Client: The target is cold shock-like protein CspA from Bordetella parapertussis: METGVVKWFNAEKGYGFITPEAGGKDLFAHFSEIQANGFKSLEENQRVSFVTAMGPKGPQATKIQIL

The starting nanobody, numbered sequentially, is: QVQLVESGGGLVQAGGSLRLSCAASGRTDSILAMGWYRQAPGKQRELVAAIFYDGSTLYGDFVKGRFTISRGNAKNTVYLQMNSLSVEDTAVYYCAADDWDLVLRSGSPTSGFYYWGQGTQVTVSS

Predicted structure:
Amino acid sequence: METGVVKWFNAEKGYGFITPEAGGKDLFAHFSEIQANGFKSLEENQRVSFVTAMGPKGPQATKIQIL
Amino acid sequence: QVQLVESGGGLVQAGGSLRLSCAASGRTDSILAMGWYRQAPGKQRELVAAIFYDGSTLYGDFVKGRFTISRGNAKNTVYLQMNSLSVEDTAVYYCAADDWDLVLRSGSPTSGFYYWGQGTQVTVSS
């Protein structure tokens, strides 16, 4: 489990990017991976936990929880 | 490049239904999402529905369960089933698609989808 900060998230498109606190490339974050009841959305500068997993085009954030 | 071709628009009475289709061709292996936007005269384009690489869907708030997006067996075609239509649904409906390569390269917020069809008119009469 890793932590990071939401760089941006567009709720109308359902995706955005998370900047890992440990460094490395920003990670694609899709709304379907957000572990929340109700609205599955993120806001800029929110701190999150996540698991990096391989997506169709490379690493992405999965199992995303708002901290 | 991805090309998008819409069909199924037309004139329909209020309370009626229409089914829109969109076929994608070209480099379809890079499609992250496909969906529909609409634009009524004097208004901004707004998201109607989208279906993503993982099968998940999003709908605009105004849809309120009346429309359903789905994907065909070949995965390069999406459909929009529009039920309980009202005059307020009159608009040009555009098929649109996002591209994995462009989204991943940008690293920045993007507005709208990258690829757009020519649009199909839906007119709902009272």
């Amino acid at each position: 489990m890793e932590t990071g900060v939401v760089k941006w998230f567009n709720a109308e498109k359902g995706y955005g990017f998370i900047t890992p606190e440990a460094g490395g490339k920003d990670l694609f974050a899709h709304f379907s991976e957000i572990q929340a009841n109700g609205f599955k959305s993120l806001e800029e500068n929110q701190r999150v936990s996540f698991v990096t997993a391989m997506g169709p085009k490379g690493p992405q954030a999965t199992k995303i929880q708002i901290l | 490049q991805v090309q998008l071709v819409e069909s199924g628009g037309g004139l329909v009475q209020a309370g009626g239904s229409l089914r829109l289709s969109c076929a994608a061709s070209g480099r379809t292996d890079s499609i992250l999402a496909m969906g529909w936007y609409r634009q009524a005269p004097g208004k901004q384009r707004e998201l109607v529905a989208a279906i993503f690489y993982d099968g998940s869907t999003l709908y605009g708030d105004f849809v309120k369960g009346r429309f359903t997006i789905s994907r065909g067996n070949a995965k390069n075609t999406v459909y929009l089933q529009m039920n309980s239509l009202s005059v307020e649904d009159t608009a040009v409906y555009y098929c649109a698609a996002d591209d994995w390569d462009l989204v991943l390269r940008s690293g920045s917020p993007t507005s709208g989808f990258y690829y757009w069809g020519q649009g199909t008119q839906v007119t709902v009469s009272s």

Consultant: All structures and binding outcomes here are computed, not measured.

Client: The first candidate, Y53W+P109Y+T110S, binds about as well as the starting design. True or false?

Consultant: False; it is predicted to bind better and becomes the current lead. Binder W53 still lies against target F28, H30 and P56 but loses the hydrogen bond to Q60. Binder Y109 adds a hydrogen bond to target N10, while binder S110 drops one to target K13. No single substitution can take the credit.

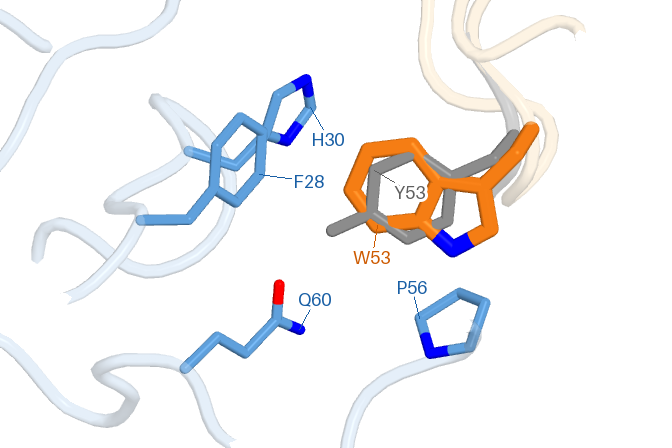
Y53W beside target F28, H30, P56 and Q60, with the old side chain gray, the new orange and the target blue. These views use one predicted model apiece and draw its polar contacts as dashes; only those that persist from model to model count as bonds in the text.

Client: Hypothetically, would L104V leave this nanobody worse at binding the target, or better?

Consultant: Neither, in the prediction, so the lead stays. The shorter valine keeps target F17 but no longer reaches F28 or K57; new contacts elsewhere may compensate.

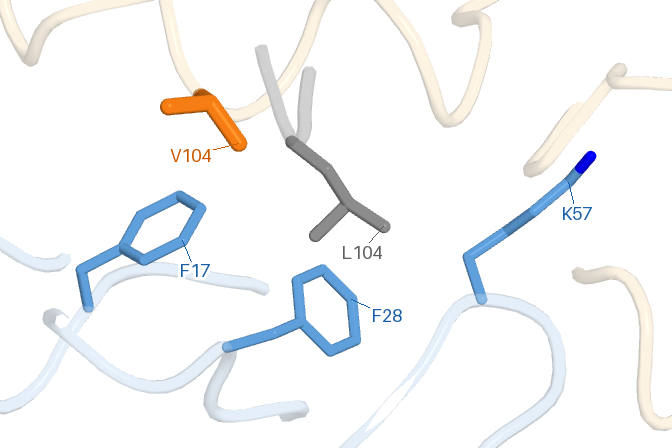
L104V beside target F17, F28 and K57.

Client: With F52H+G107N+G112L, would binding suffer?

Consultant: No, predicted binding improves greatly, making this the current lead. Binder H52 hydrogen-bonds to target H30 and the K13 backbone, which phenylalanine's ring cannot do. Binder N107 supplies a side chain that rests on target K7 and F17 and hydrogen-bonds to W8 and D26. Binder L112 keeps glycine's backbone bond to target K13. The added polar contacts plausibly drive the gain.

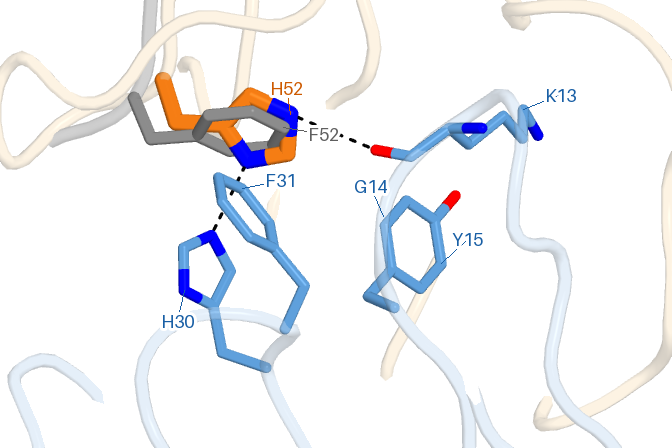
F52H beside target K13, G14, H30 and F31.

Client: Is binding preserved with V103Y+N107Q+S108M?

Consultant: No, predicted binding falls sharply, and the complex cannot be modelled reliably. All three side chains grow, possibly crowding the fit at target Y15, F17 and W8.

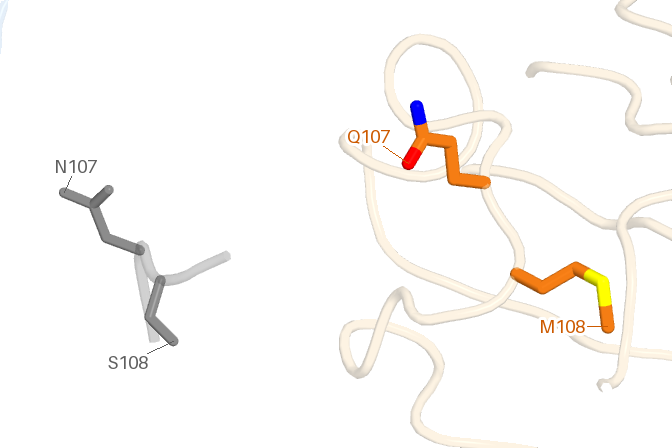
N107Q+S108M, with the previous binder overlaid on the new pose.

Client: Is S106E an improvement?

Consultant: Yes, a slight predicted improvement, and it is carried forward. Neither serine nor glutamate touches the target consistently, so contacts do not explain it.

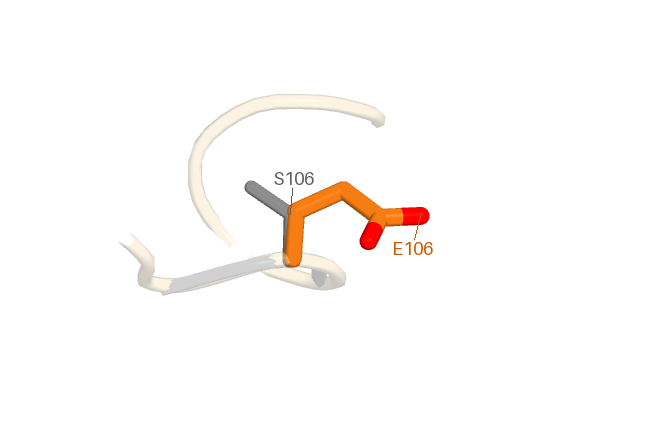
Close-up of binder substitution S106E.

Client: Is the binder worse after W53T+W100Y+L112D?

Consultant: Yes, it is predicted to be far worse, with no dependable placement. Both binder tryptophans cover target F28 and P56 in the lead. Smaller replacements may leave that nonpolar patch exposed, though the added charge could also matter.

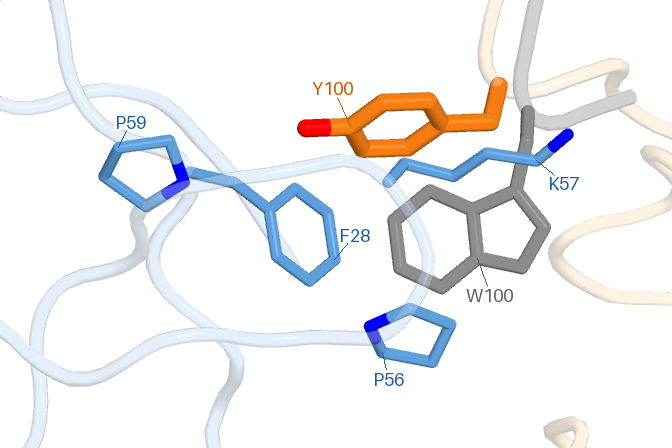
W100Y beside target F28, P56 and K57.

Client: H52F+W53F+L58H binds about as well as the current lead. True or false?

Consultant: False; modelled binding is far worse. Binder F52 loses histidine's hydrogen bonds, binder F53 misses target F28, and binder H58 leaves target K13 and F31 for A11 and E12. New hydrogen bonds apparently cannot repay those losses.

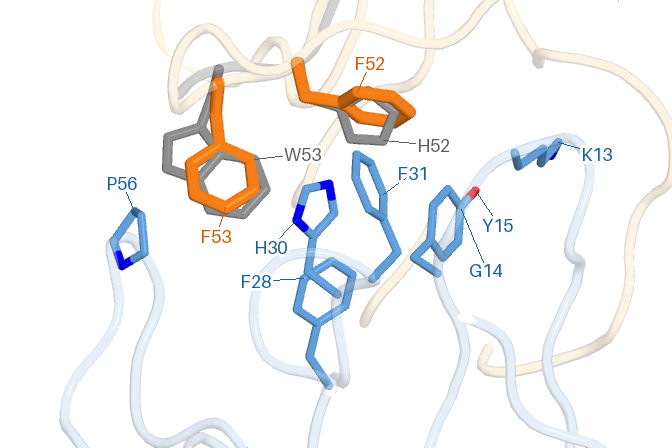
H52F+W53F beside target K13, F28, H30, F31 and P56.

Client: Would S30N+H52Y+D101E weaken binding or strengthen it?

Consultant: It is predicted to weaken it greatly, leaving the binding arrangement uncertain. Binder S30 and D101 only graze target K57 in the lead, so suspicion falls on tyrosine fitting poorly beside target G14 and H30.

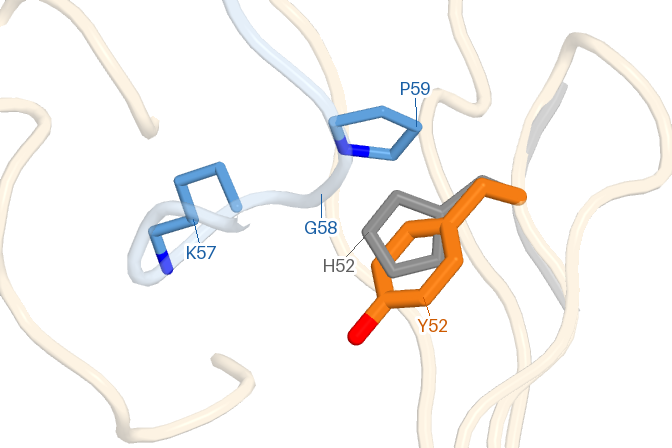
H52Y near target K57, G58 and P59, with the previous binder overlaid on the new pose.

Client: Would binding suffer with T57L+L112E+F113D?

Consultant: Yes, severely in the prediction, and no reliable complex emerges. Binder F113 normally leans on target K13. Acids might seem suited to lysine, but that contact may depend on covering its hydrocarbon stem, and target E12 could repel them.

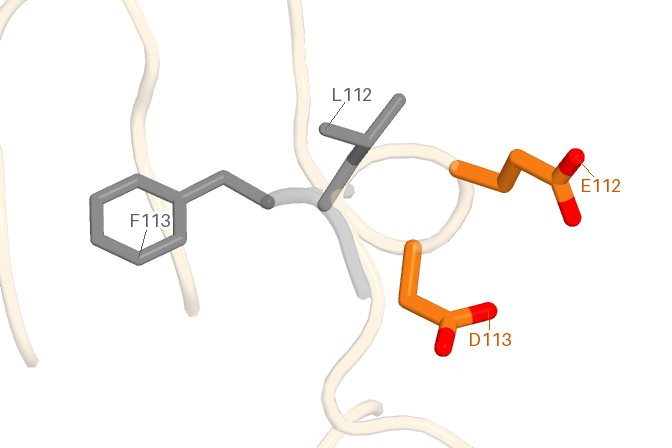
L112E+F113D, with the previous binder overlaid on the new pose.

Client: Does H52F+L104F+Y109P preserve binding?

Consultant: No, predicted binding is reduced. Binder F104 keeps leucine's partners, but binder P109 loses target N10, and binder F52 loses the hydrogen bonds to target K13 and H30. Losing histidine is a plausible cause, though it is not isolated.

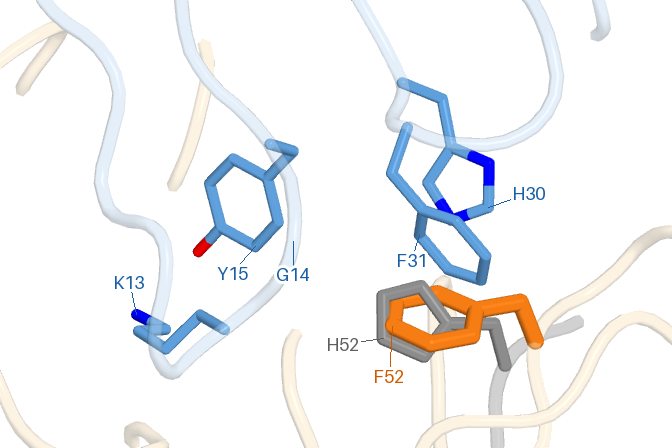
H52F beside target K13, G14, H30 and F31.

Client: Does L58M improve on the current lead?

Consultant: No, it is a large predicted step backward. Methionine keeps target K13 and F31 and adds G14, yet binder W53 loses target F28 and H30. The longer, unbranched chain may shift the loop, costing a neighbour its packing.

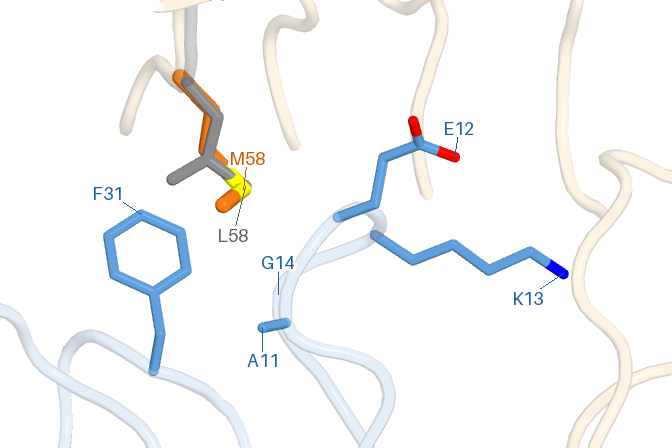
L58M beside target K13, G14 and F31.

Client: Is D98E+Y109L+S111D a worse binder than the lead?

Consultant: Yes, it is expected to bind worse. Binder E98 and L109 keep their partners, and binder D111 adds a salt bridge to target K13. However, binder S110 and L112 lose backbone hydrogen bonds to target N10 and K13 respectively, suggesting a less well seated loop.

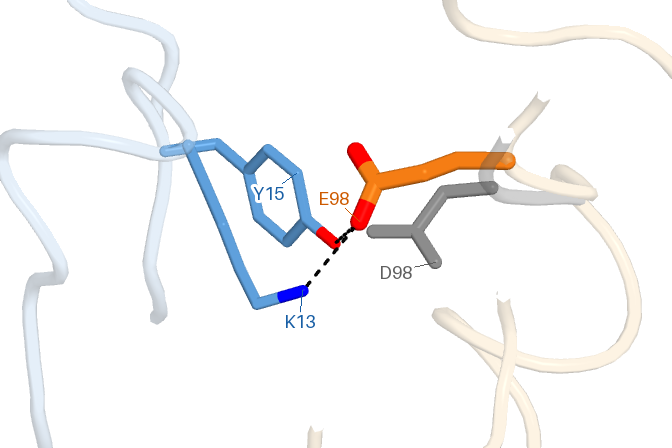
D98E beside target K13 and Y15.

Client: N107S+Y109P+Y114D roughly matches the lead. True or false?

Consultant: False; computed binding is far worse. Binder S107 makes only backbone bonds, giving up asparagine's packing and its side-chain bonds to target W8 and D26, probably because serine is too short. Binder P109 loses target N10, and binder position 114 has no stable contact either way.

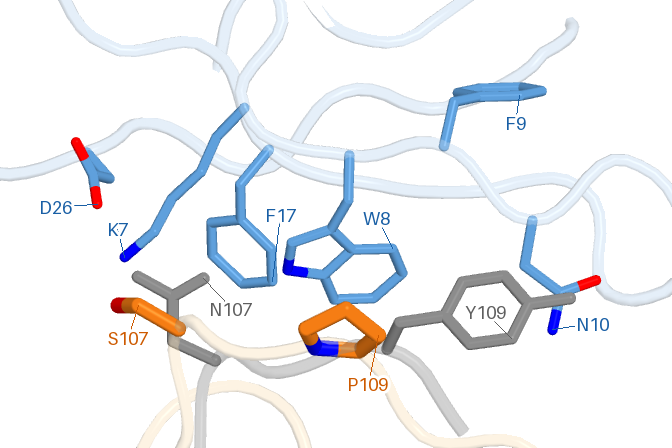
N107S+Y109P beside target K7, W8, N10, F17 and D26.

Client: Would S108Y loosen the nanobody's hold on the target or tighten it?

Consultant: It is predicted to loosen it greatly, with no trustworthy bound structure. The binder's serine only brushes target W8, so contacts explain little; a rigid aromatic ring may not fit this part of the loop.

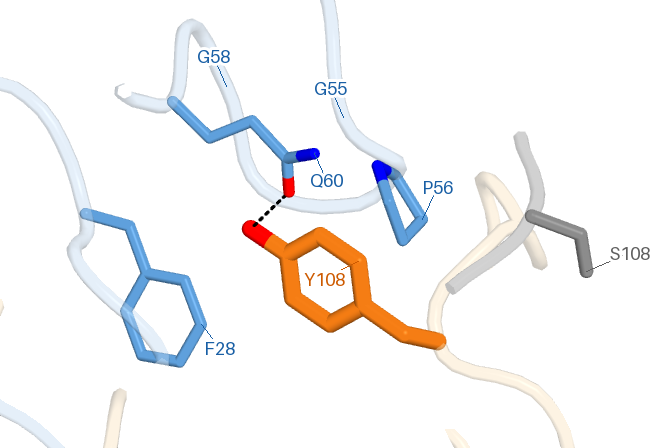
S108Y near target F28, P56 and Q60, with the previous binder overlaid on the new pose.

Client: If N107Q+Y109P+S110T were made, would binding suffer?

Consultant: Yes, predicted binding suffers. Binder Q107 hydrogen-bonds to target K7 but loses the side-chain bonds to W8 and D26; its extra carbon may misplace the amide. Binder P109 also loses target N10, and binder T110 loses a backbone bond to target K13.

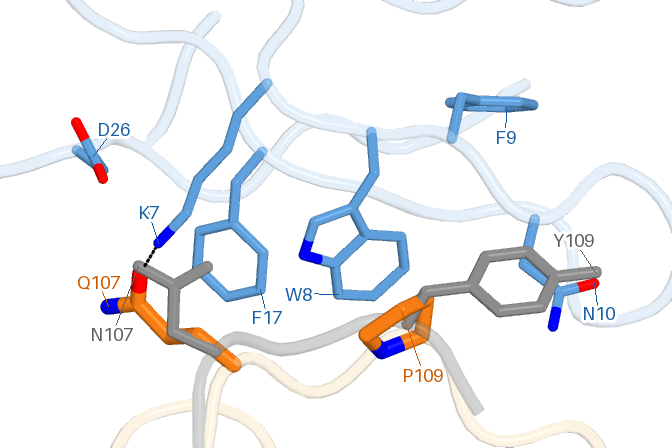
N107Q+Y109P beside target K7, W8, N10, F17 and D26.

Client: Is binding preserved in the D29S+S108R+Y109P candidate?

Consultant: Yes, predicted binding is essentially preserved, and the lead stays. Binder S29 and R108 merely skim target K57 and W8 respectively, while binder P109 still rests on target W8. Flexible arginine is accommodated, so size alone seems not to limit binder position 108.

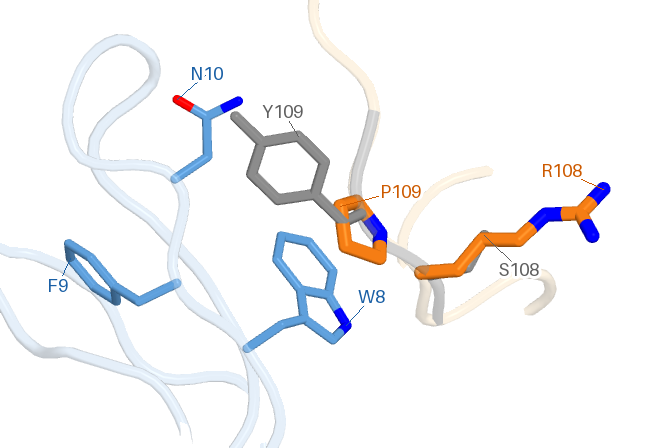
S108R+Y109P beside target W8, F9 and N10.

Client: Is D98V an improvement?

Consultant: No, it is a predicted step backward. Valine can form neither aspartate's salt bridge to target K13 nor its hydrogen bond to Y15, which likely explains the loss.

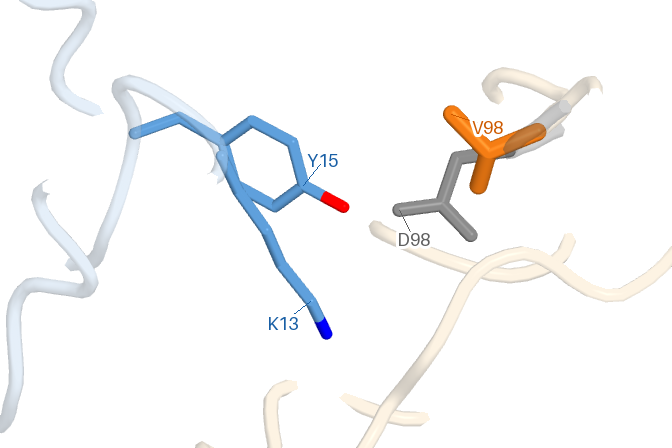
D98V beside target K13 and Y15.

Client: Is the binder worse after Y109P alone?

Consultant: No, modelled binding is about the same, so the lead stays. Proline keeps target W8, and the lost N10 contact appears dispensable. The earlier setbacks containing Y109P therefore probably stem from the accompanying substitutions.

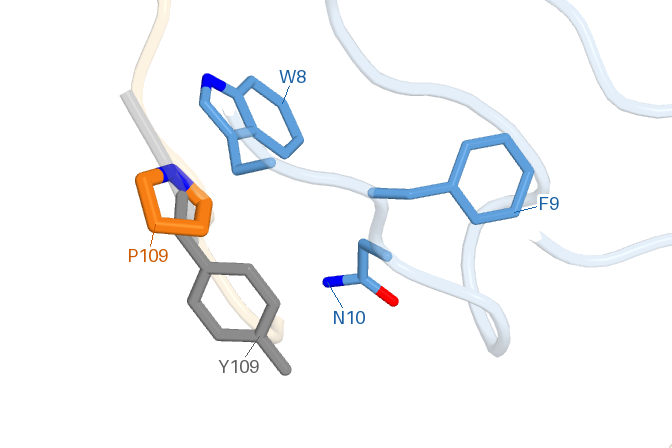
Y109P beside target W8, F9 and N10.

Client: Which design is best overall?

Consultant: The one carrying F52H+Y53W+S106E+G107N+P109Y+T110S+G112L, which has a confidently modelled interface and is predicted to bind far better than the start: QVQLVESGGGLVQAGGSLRLSCAASGRTDSILAMGWYRQAPGKQRELVAAIHWDGSTLYGDFVKGRFTISRGNAKNTVYLQMNSLSVEDTAVYYCAADDWDLVLRENSYSSLFYYWGQGTQVTVSS

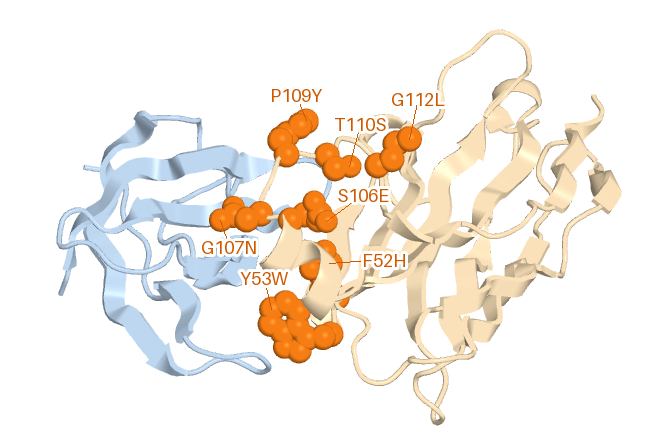
The final complex, with the target pale blue, the binder pale orange and the substituted side chains as orange spheres.

Client: What does this target want from a binder?

Consultant: The predictions favor nonpolar cover for its exposed aromatic residues: binder W53 and W100 over target F28 and P56, binder V103 and L104 around target F17, and a branched leucine at binder position 58 against target F31.

Around that cover, they favor precisely sized polar groups: binder H52 bonding to target H30 and the K13 backbone, binder N107 to target W8 and D26, and binder D98 to target K13 and Y15. Backbone bonds from binder positions 110 and 112 hold the loop along target N10 and K13. Binder position 104 tolerates valine, and 109 accepts tyrosine or proline.

In the binder, they argue against methionine at 58, valine at 98 and tyrosine at 108. Less certainly, since those substitutions come in groups, they disfavor replacing H52 or N107, shrinking the two tryptophans, or placing acids at 111 to 113.